The target is a Tox-MPTase4 domain-containing protein from Chryseobacterium, or possibly one domain of it: MFLRYDATELTVQHEVWHIDDFKKLGFDEYHNTPNWKLEELVWERVWKQKNRWTQEEIIDSYKYYKTECGRQGADYKIVEELEKLIK

The starting binder is a nanobody: EVQLVESGGGQVETGGSLRLSCQASGSISNIRMMAWFRQRPGKEREFVATIFILLGVTTYGSSVKGRFTISRDNAKSTVYLQMNSLKPEDTAVYYCYAKPRGGYSWGQGTQVTVSS

Here is the predicted structure of the unmutated complex.
């Protein structure tokens, strides 16, 4: 089974933004862009629209972005107010 | 790790149809998108079709739009390429592609030959 998880409004919007980026970049550029960077582009939109989402959704999205950066040895854009909530 | 196995290739006459399958296995629960590419003799690999798994959104290369349809069967972990109105220029090795969370995978390819 390809996909099994509960979708939230942010989960759906997250994937819409990846689709938008794919359509804008095209396959070659999207494929050659590191996954942490693709997730950063989406994270920036989540944070820019932070009043739209619950705190739980924002924290989950931020943790996901941080994890992808860590997996690939990349620095992430720190948001201090979220770091305090995670600690 | 995602493994991809293509099947359904073969020889068909101009105007005919074929259906390719790509079965995914391994760590497949987080695959964002799957796609078909093809490599015609002497050419670089080119985009054919994409499906984004969560929402089922599809896109197509201009040379196949209206003739090919990508689809998925989530329960079977399989993506299909229905190829109709085949032309000799569709002759190629067709490759399945998956982009999971960390990386990507290509299948081994399946040959499609369209005779005049």

The site is mostly helical. The target offers greasy side chains (Ile19, Phe22, Phe27), polar groups (His18, His31, Asn35), acids (Glu15, Glu39, Glu68) and an N-terminal loop bearing Met1 and Phe2.

Structures and effects on binding are all computed, not measured. Numbering is sequential along each chain, not by an antibody scheme. Substitutions are always in the nanobody, and each trial is compared with the parent, the best design so far.

## Trial 1: Two aromatics

Binder Phe52 lies against target Ile19 and Phe22, while binder Tyr97 touches target Phe27 and hydrogen-bonds to His31. Does binding survive F52I/Y97F intact?

Prediction: No, it weakens. The variant has no reliable pose, so either the lost ring or the lost hydroxyl could be responsible.

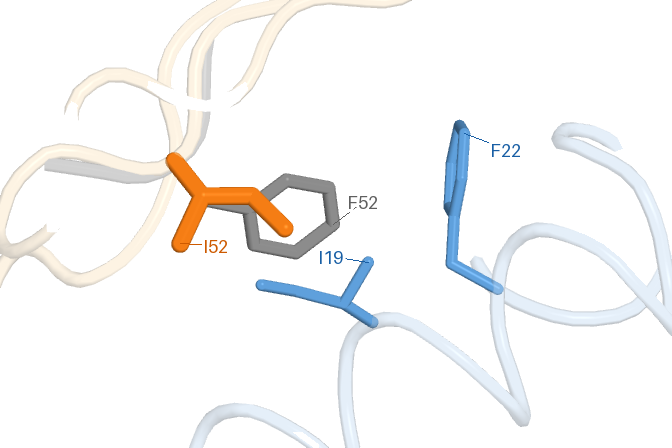
F52I laid onto the parent's pose near target Ile19 and Phe22, with the old side chain gray, the new one orange and target residues blue. Throughout, dashed lines are the polar contacts of just the one model drawn; a bond that most other predictions lack is treated as absent in the text.

## Trial 2: Methionine 34

In CDR1, Met34 rests against target Phe2. If we make M34T, do we lose affinity?

Prediction: Yes, affinity falls. Thr34 makes no steady target contact, probably because it is too short to reach the ring.

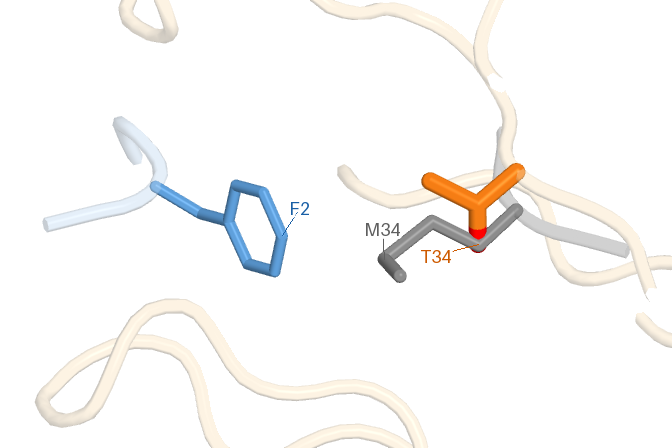
M34T beside target Phe2.

## Trial 3: Across CDR2 and CDR3

Besides Phe52, this trial changes Arg101, which forms a salt bridge with target Glu68, and Tyr104, which touches target His31. Would dropping F52L/R101K/Y104F from the panel mean missing a better binder?

Prediction: No, drop it; binding declines sharply. The swaps look conservative, yet no dependable pose emerges, and their effects cannot be separated.

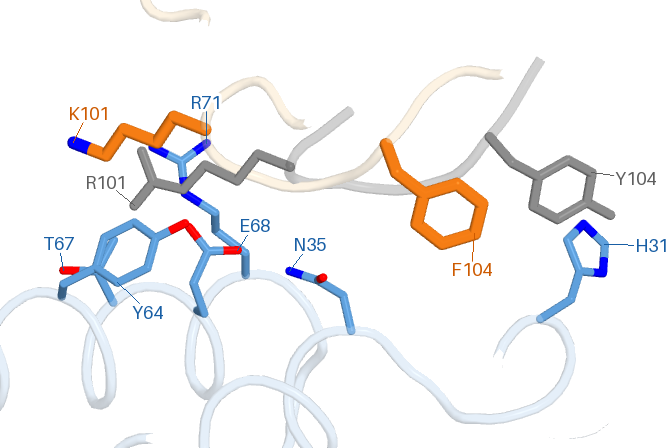
R101K and Y104F with target His31, Asn35, Tyr64, Glu68 and Arg71.

## Trial 4: Isoleucine 28

Binder Ile28 touches target Met1. Does binding survive I28T intact?

Prediction: Yes, about unchanged. Thr28 hydrogen-bonds to the target's Met1 backbone and touches Phe2, apparently an even trade. The parent stays.

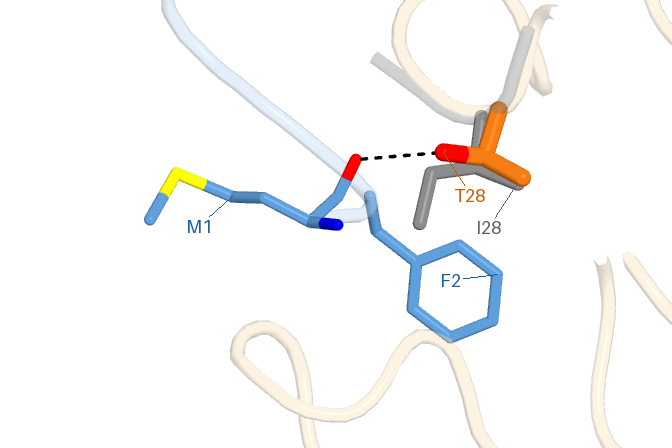
I28T beside target Met1 and Phe2.

## Trial 5: Valine 57

In CDR2, Val57 touches only target Ile19. If we make V57W, do we lose affinity?

Prediction: No, we gain it. Trp57 spans target Ile19, Phe22 and Lys23. Its broad ring probably buries more of the helix face, outweighing the loss of Arg101's salt bridge elsewhere. This becomes the parent.

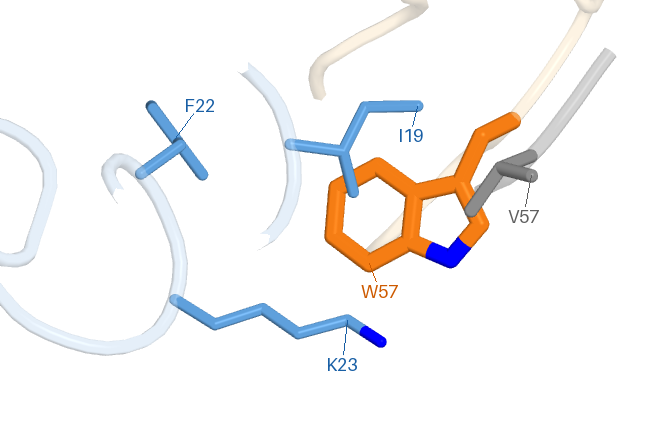
V57W with target Ile19, Phe22 and Lys23.

## Trial 6: A hydroxyl at 52

Binder Phe52 sits against target Ile19 and Phe22. Would skipping F52Y mean missing a better binder?

Prediction: No, binding declines sharply. One added hydroxyl leaves the complex without a trustworthy pose, suggesting a snug, nonpolar spot that suits phenylalanine's exact shape.

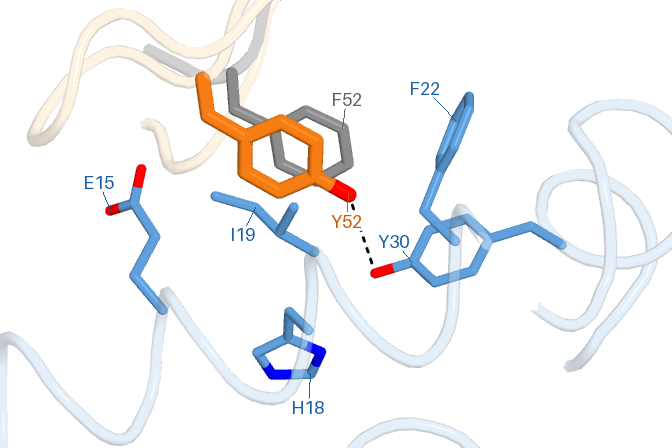
F52Y among target Glu15, His18, Ile19, Phe22 and Tyr30.

## Trial 7: All three loops

Binder Met33 touches target Phe22 and Phe27, Trp57 covers the neighboring helix face, and Pro100's backbone bonds to target Asn35. Does binding survive M33V/W57V/P100H intact?

Prediction: No, it weakens greatly. His100 keeps the backbone bond, but Val33 makes no steady contact and Val57 reaches only target Ile19. Trial 5 implicates the lost tryptophan, and shortening Met33 may add to the cost.

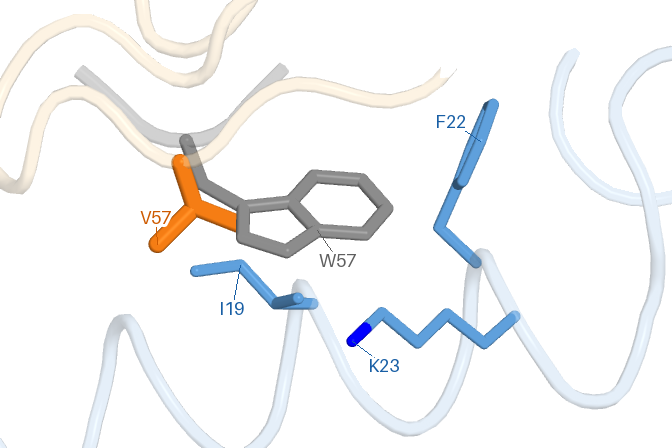
W57V with target Ile19, Phe22 and Lys23.

## Trial 8: Aliphatics for rings

Binder Phe52 and Tyr97 meet target Phe22 and Phe27 respectively. If we make F52M/Y97L, do we lose affinity?

Prediction: Yes, it falls steeply. No convincing pose forms. Greasiness alone seems insufficient at one or both positions.

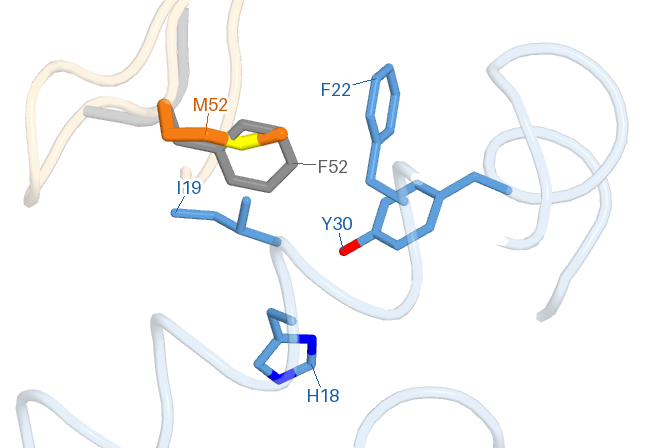
F52M laid onto the parent's pose, with target His18, Ile19, Phe22 and Tyr30.

## Trial 9: Around the target's N-terminus

Binder Ser29, Ile53 and Leu54 touch target Leu3, Phe2 and Glu15 respectively. Would passing over S29L/I53L/L54N cost us a better binder?

Prediction: No, it binds about the same. Leu29 only grazes the target, Leu53 keeps the Phe2 contact, and Asn54 hydrogen-bonds to target Glu15. These positions appear tolerant, though effects could cancel. The parent stays.

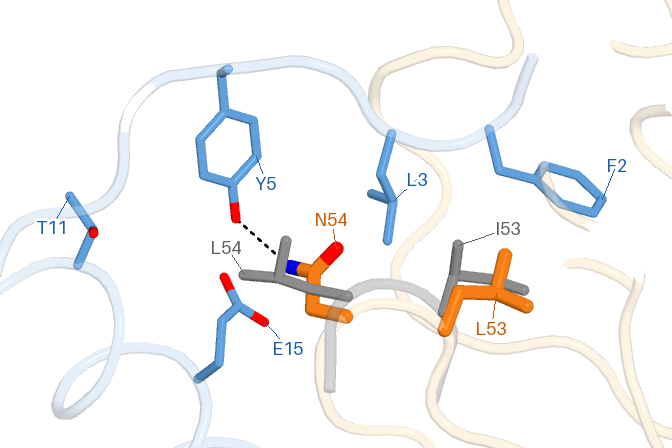
L54N and I53L with target Phe2, Leu3, Tyr5, Thr11 and Glu15.

## Trial 10: Polar replacements

Binder Phe52 faces target Ile19 and Phe22, while Tyr97 and Tyr104 both meet target His31. Does binding survive F52Q/Y97H/Y104H intact?

Prediction: No, it weakens greatly. The pose is uncertain. Polar groups plausibly suit this greasy surface poorly, but no single substitution can be blamed.

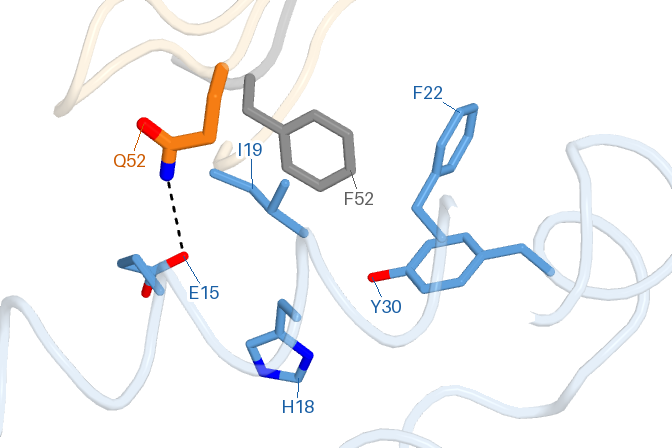
F52Q among target Glu15, His18, Ile19, Phe22 and Tyr30.

## Trial 11: Arginine 32

Binder Arg32 forms salt bridges with target Glu15 and Glu39 and hydrogen-bonds to His18. If we make R32I, do we lose affinity?

Prediction: Yes, affinity falls. Ile32 still touches target His18 but cannot pair with the acids, the likely cost. New backbone bonds from binder Leu54 and Leu55 to target Glu15 do not compensate.

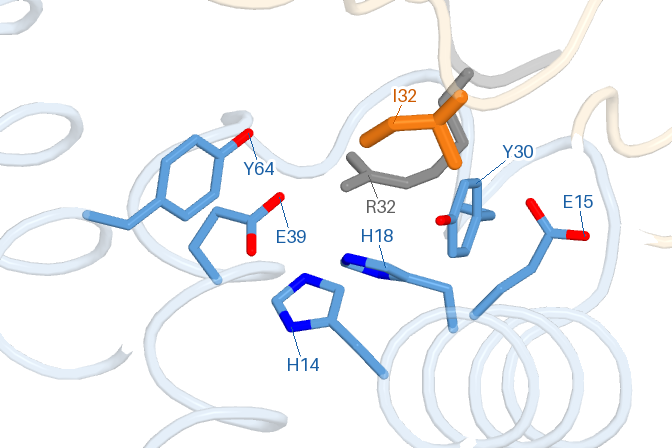
R32I with target Glu15, His18, Tyr30, Glu39 and Tyr64.

## Trial 12: Two small hydroxyls

Binder Ile28 touches target Met1, and Pro100's backbone bonds to target Asn35. Would dropping I28T/P100S mean missing a better binder?

Prediction: Yes, keep it; it binds better. Thr28 bonds to the target's Met1 backbone, Ser100 only brushes target Asn35, and Arg101 regains its salt bridge with target Glu68. I28T was neutral on an earlier parent, so removing proline may help CDR3 settle, though P100S is never tested alone. Both carry forward.

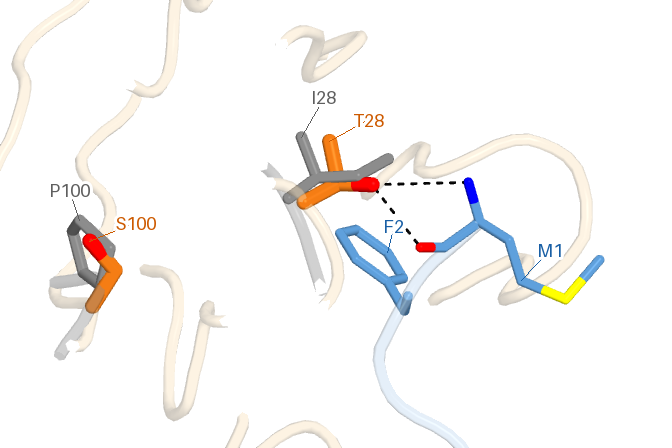
I28T/P100S, with target Met1 and Phe2 drawn.

## Trial 13: Positions 31, 99 and 100

Binder Ile31 touches target Phe2. Lys99 lies against target Tyr30 and bonds to the His31 and Thr33 backbones, while Ser100 skims target Asn35. Does binding survive I31V/K99R/S100W intact?

Prediction: Yes, and it improves. Val31 keeps its contact, and Trp100 bonds to target Asn35 through its backbone. Arg99 hydrogen-bonds to the backbones of target Tyr30, His31 and Thr33, and to Asn35. That network is a plausible cause, but the credit cannot be divided. All three carry forward.

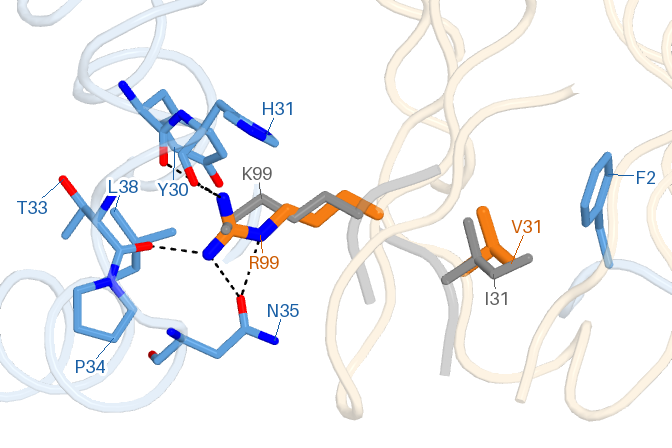
K99R and I31V with target Phe2, Tyr30, His31, Thr33 and Asn35.

## Trial 14: Glutamine at 99

Binder Arg99 now bonds along the target's stretch from Tyr30 to Asn35. If we make R99Q, do we lose affinity?

Prediction: Yes, affinity falls. Gln99 merely rests against target Tyr30, and Arg32 loses its salt bridge with target Glu15. Glutamine probably lacks the reach and the hydrogen-bond donors to replace arginine.

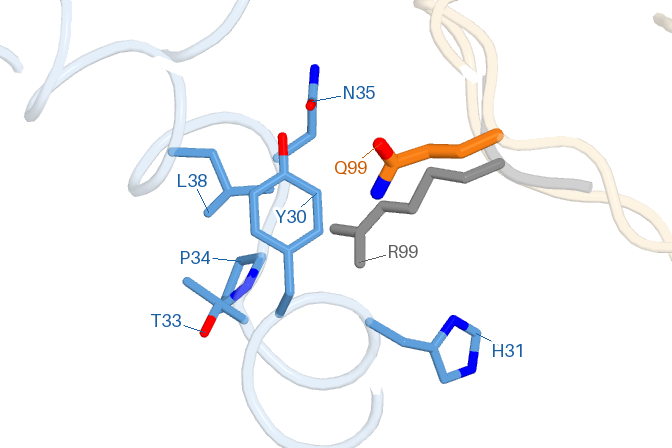
R99Q with target Tyr30, His31, Thr33, Asn35 and Leu38.

## Trial 15: Moving a tyrosine in CDR3

Binder Arg99 holds the target's backbone, and Tyr104 touches target His31. Would skipping R99Y/Y104T mean missing a better binder?

Prediction: No, binding declines. Tyr99 touches target Asn35 and Leu38 and bonds to Glu39, while Thr104 hardly reaches the target. Arg32 also loses target Glu15 and His18. The missing backbone bonds echo trial 14, though Y104T may contribute.

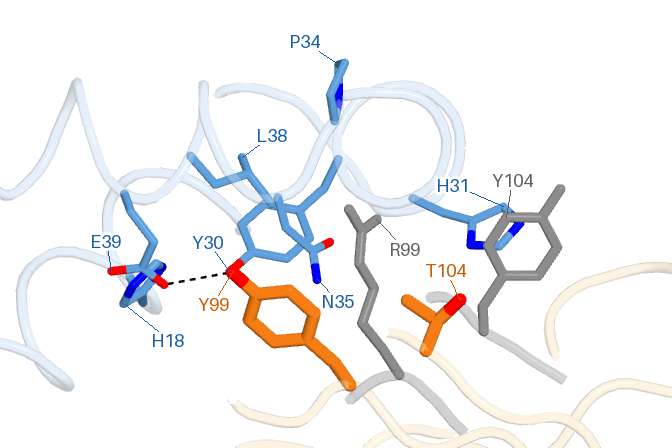
R99Y and Y104T with target Tyr30, His31, Asn35, Leu38 and Glu39.

## Trial 16: Ring for ring

Binder Trp57 covers target Ile19, Phe22 and Lys23, and Tyr97 hydrogen-bonds to target His31. Does binding survive W57Y/Y97F intact?

Prediction: No, it weakens greatly. Both new rings keep their neighbors, but the His31 hydrogen bond disappears, as does Arg101's salt bridge. These losses or the smaller ring at 57 may matter, though the contacts do not fully explain so large a drop.

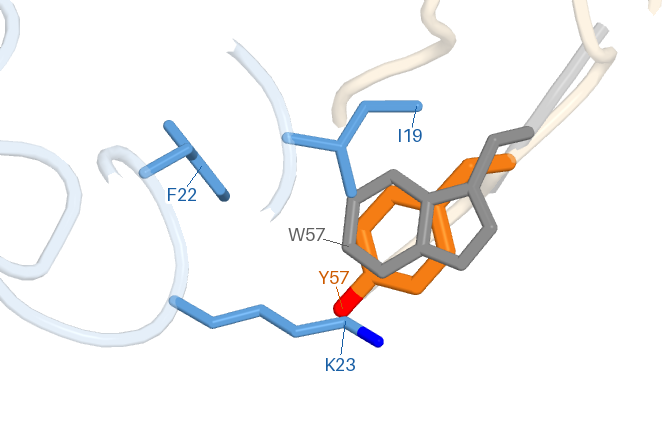
W57Y with target Ile19, Phe22 and Lys23.

## Trial 17: Earlier residues revisited

Binder Thr28 bonds to target Met1, Val31 touches target Phe2, and Trp57 lies along the helix. If we make T28I/V31I/W57V, do we lose affinity?

Prediction: Yes, it falls steeply. Ile28 loses the hydrogen bond, Ile31 keeps its contact, and Val57 touches only target Ile19. Given trials 4 and 5, losing tryptophan is the likeliest main cause.

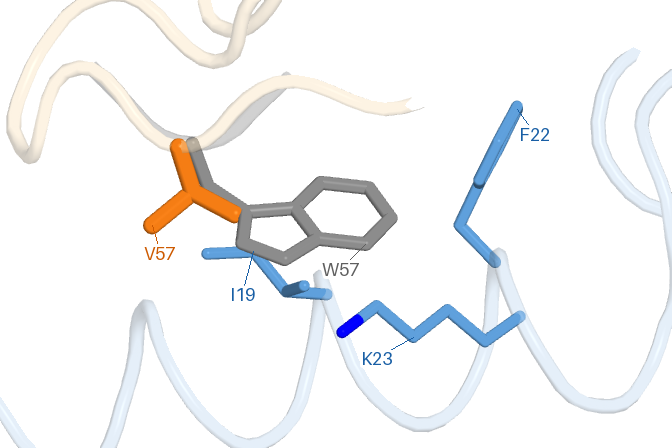
W57V with target Ile19, Phe22 and Lys23.

## What this target wants

The best design comes from trial 13 and carries I28T/I31V/V57W/K99R/P100W. It is predicted to bind far better than the start, with a confidently modelled interface: EVQLVESGGGQVETGGSLRLSCQASGSTSNVRMMAWFRQRPGKEREFVATIFILLGWTTYGSSVKGRFTISRDNAKSTVYLQMNSLKPEDTAVYYCYARWRGGYSWGQGTQVTVSS

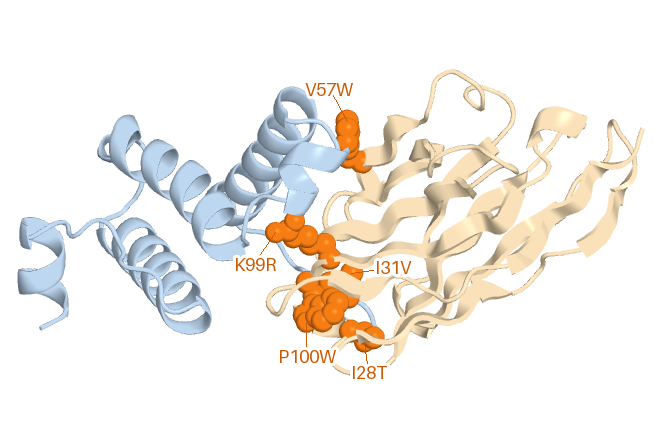
The final complex, with the target pale blue, the binder pale orange and side chains that differ from the start as orange spheres.

The predictions favor aromatic cover for the target's helix around Ile19 and Phe22, with phenylalanine at binder position 52 and tryptophan at 57. They also favor a long, greasy Met34 against target Phe2.

For the polar surface, they favor arginine at 32, pairing with target Glu15 and Glu39, and at 99, bonding to the target's backbone around His31. Tyr97 looks worth keeping for its ring and its bond to target His31, although it is never changed alone. Binder positions 28, 29, 53 and 54 appear more forgiving.

The changes to avoid, by these predictions, are replacing Phe52 even with tyrosine, shrinking Met34 or Trp57, and giving up the positive charge at 32 or 99.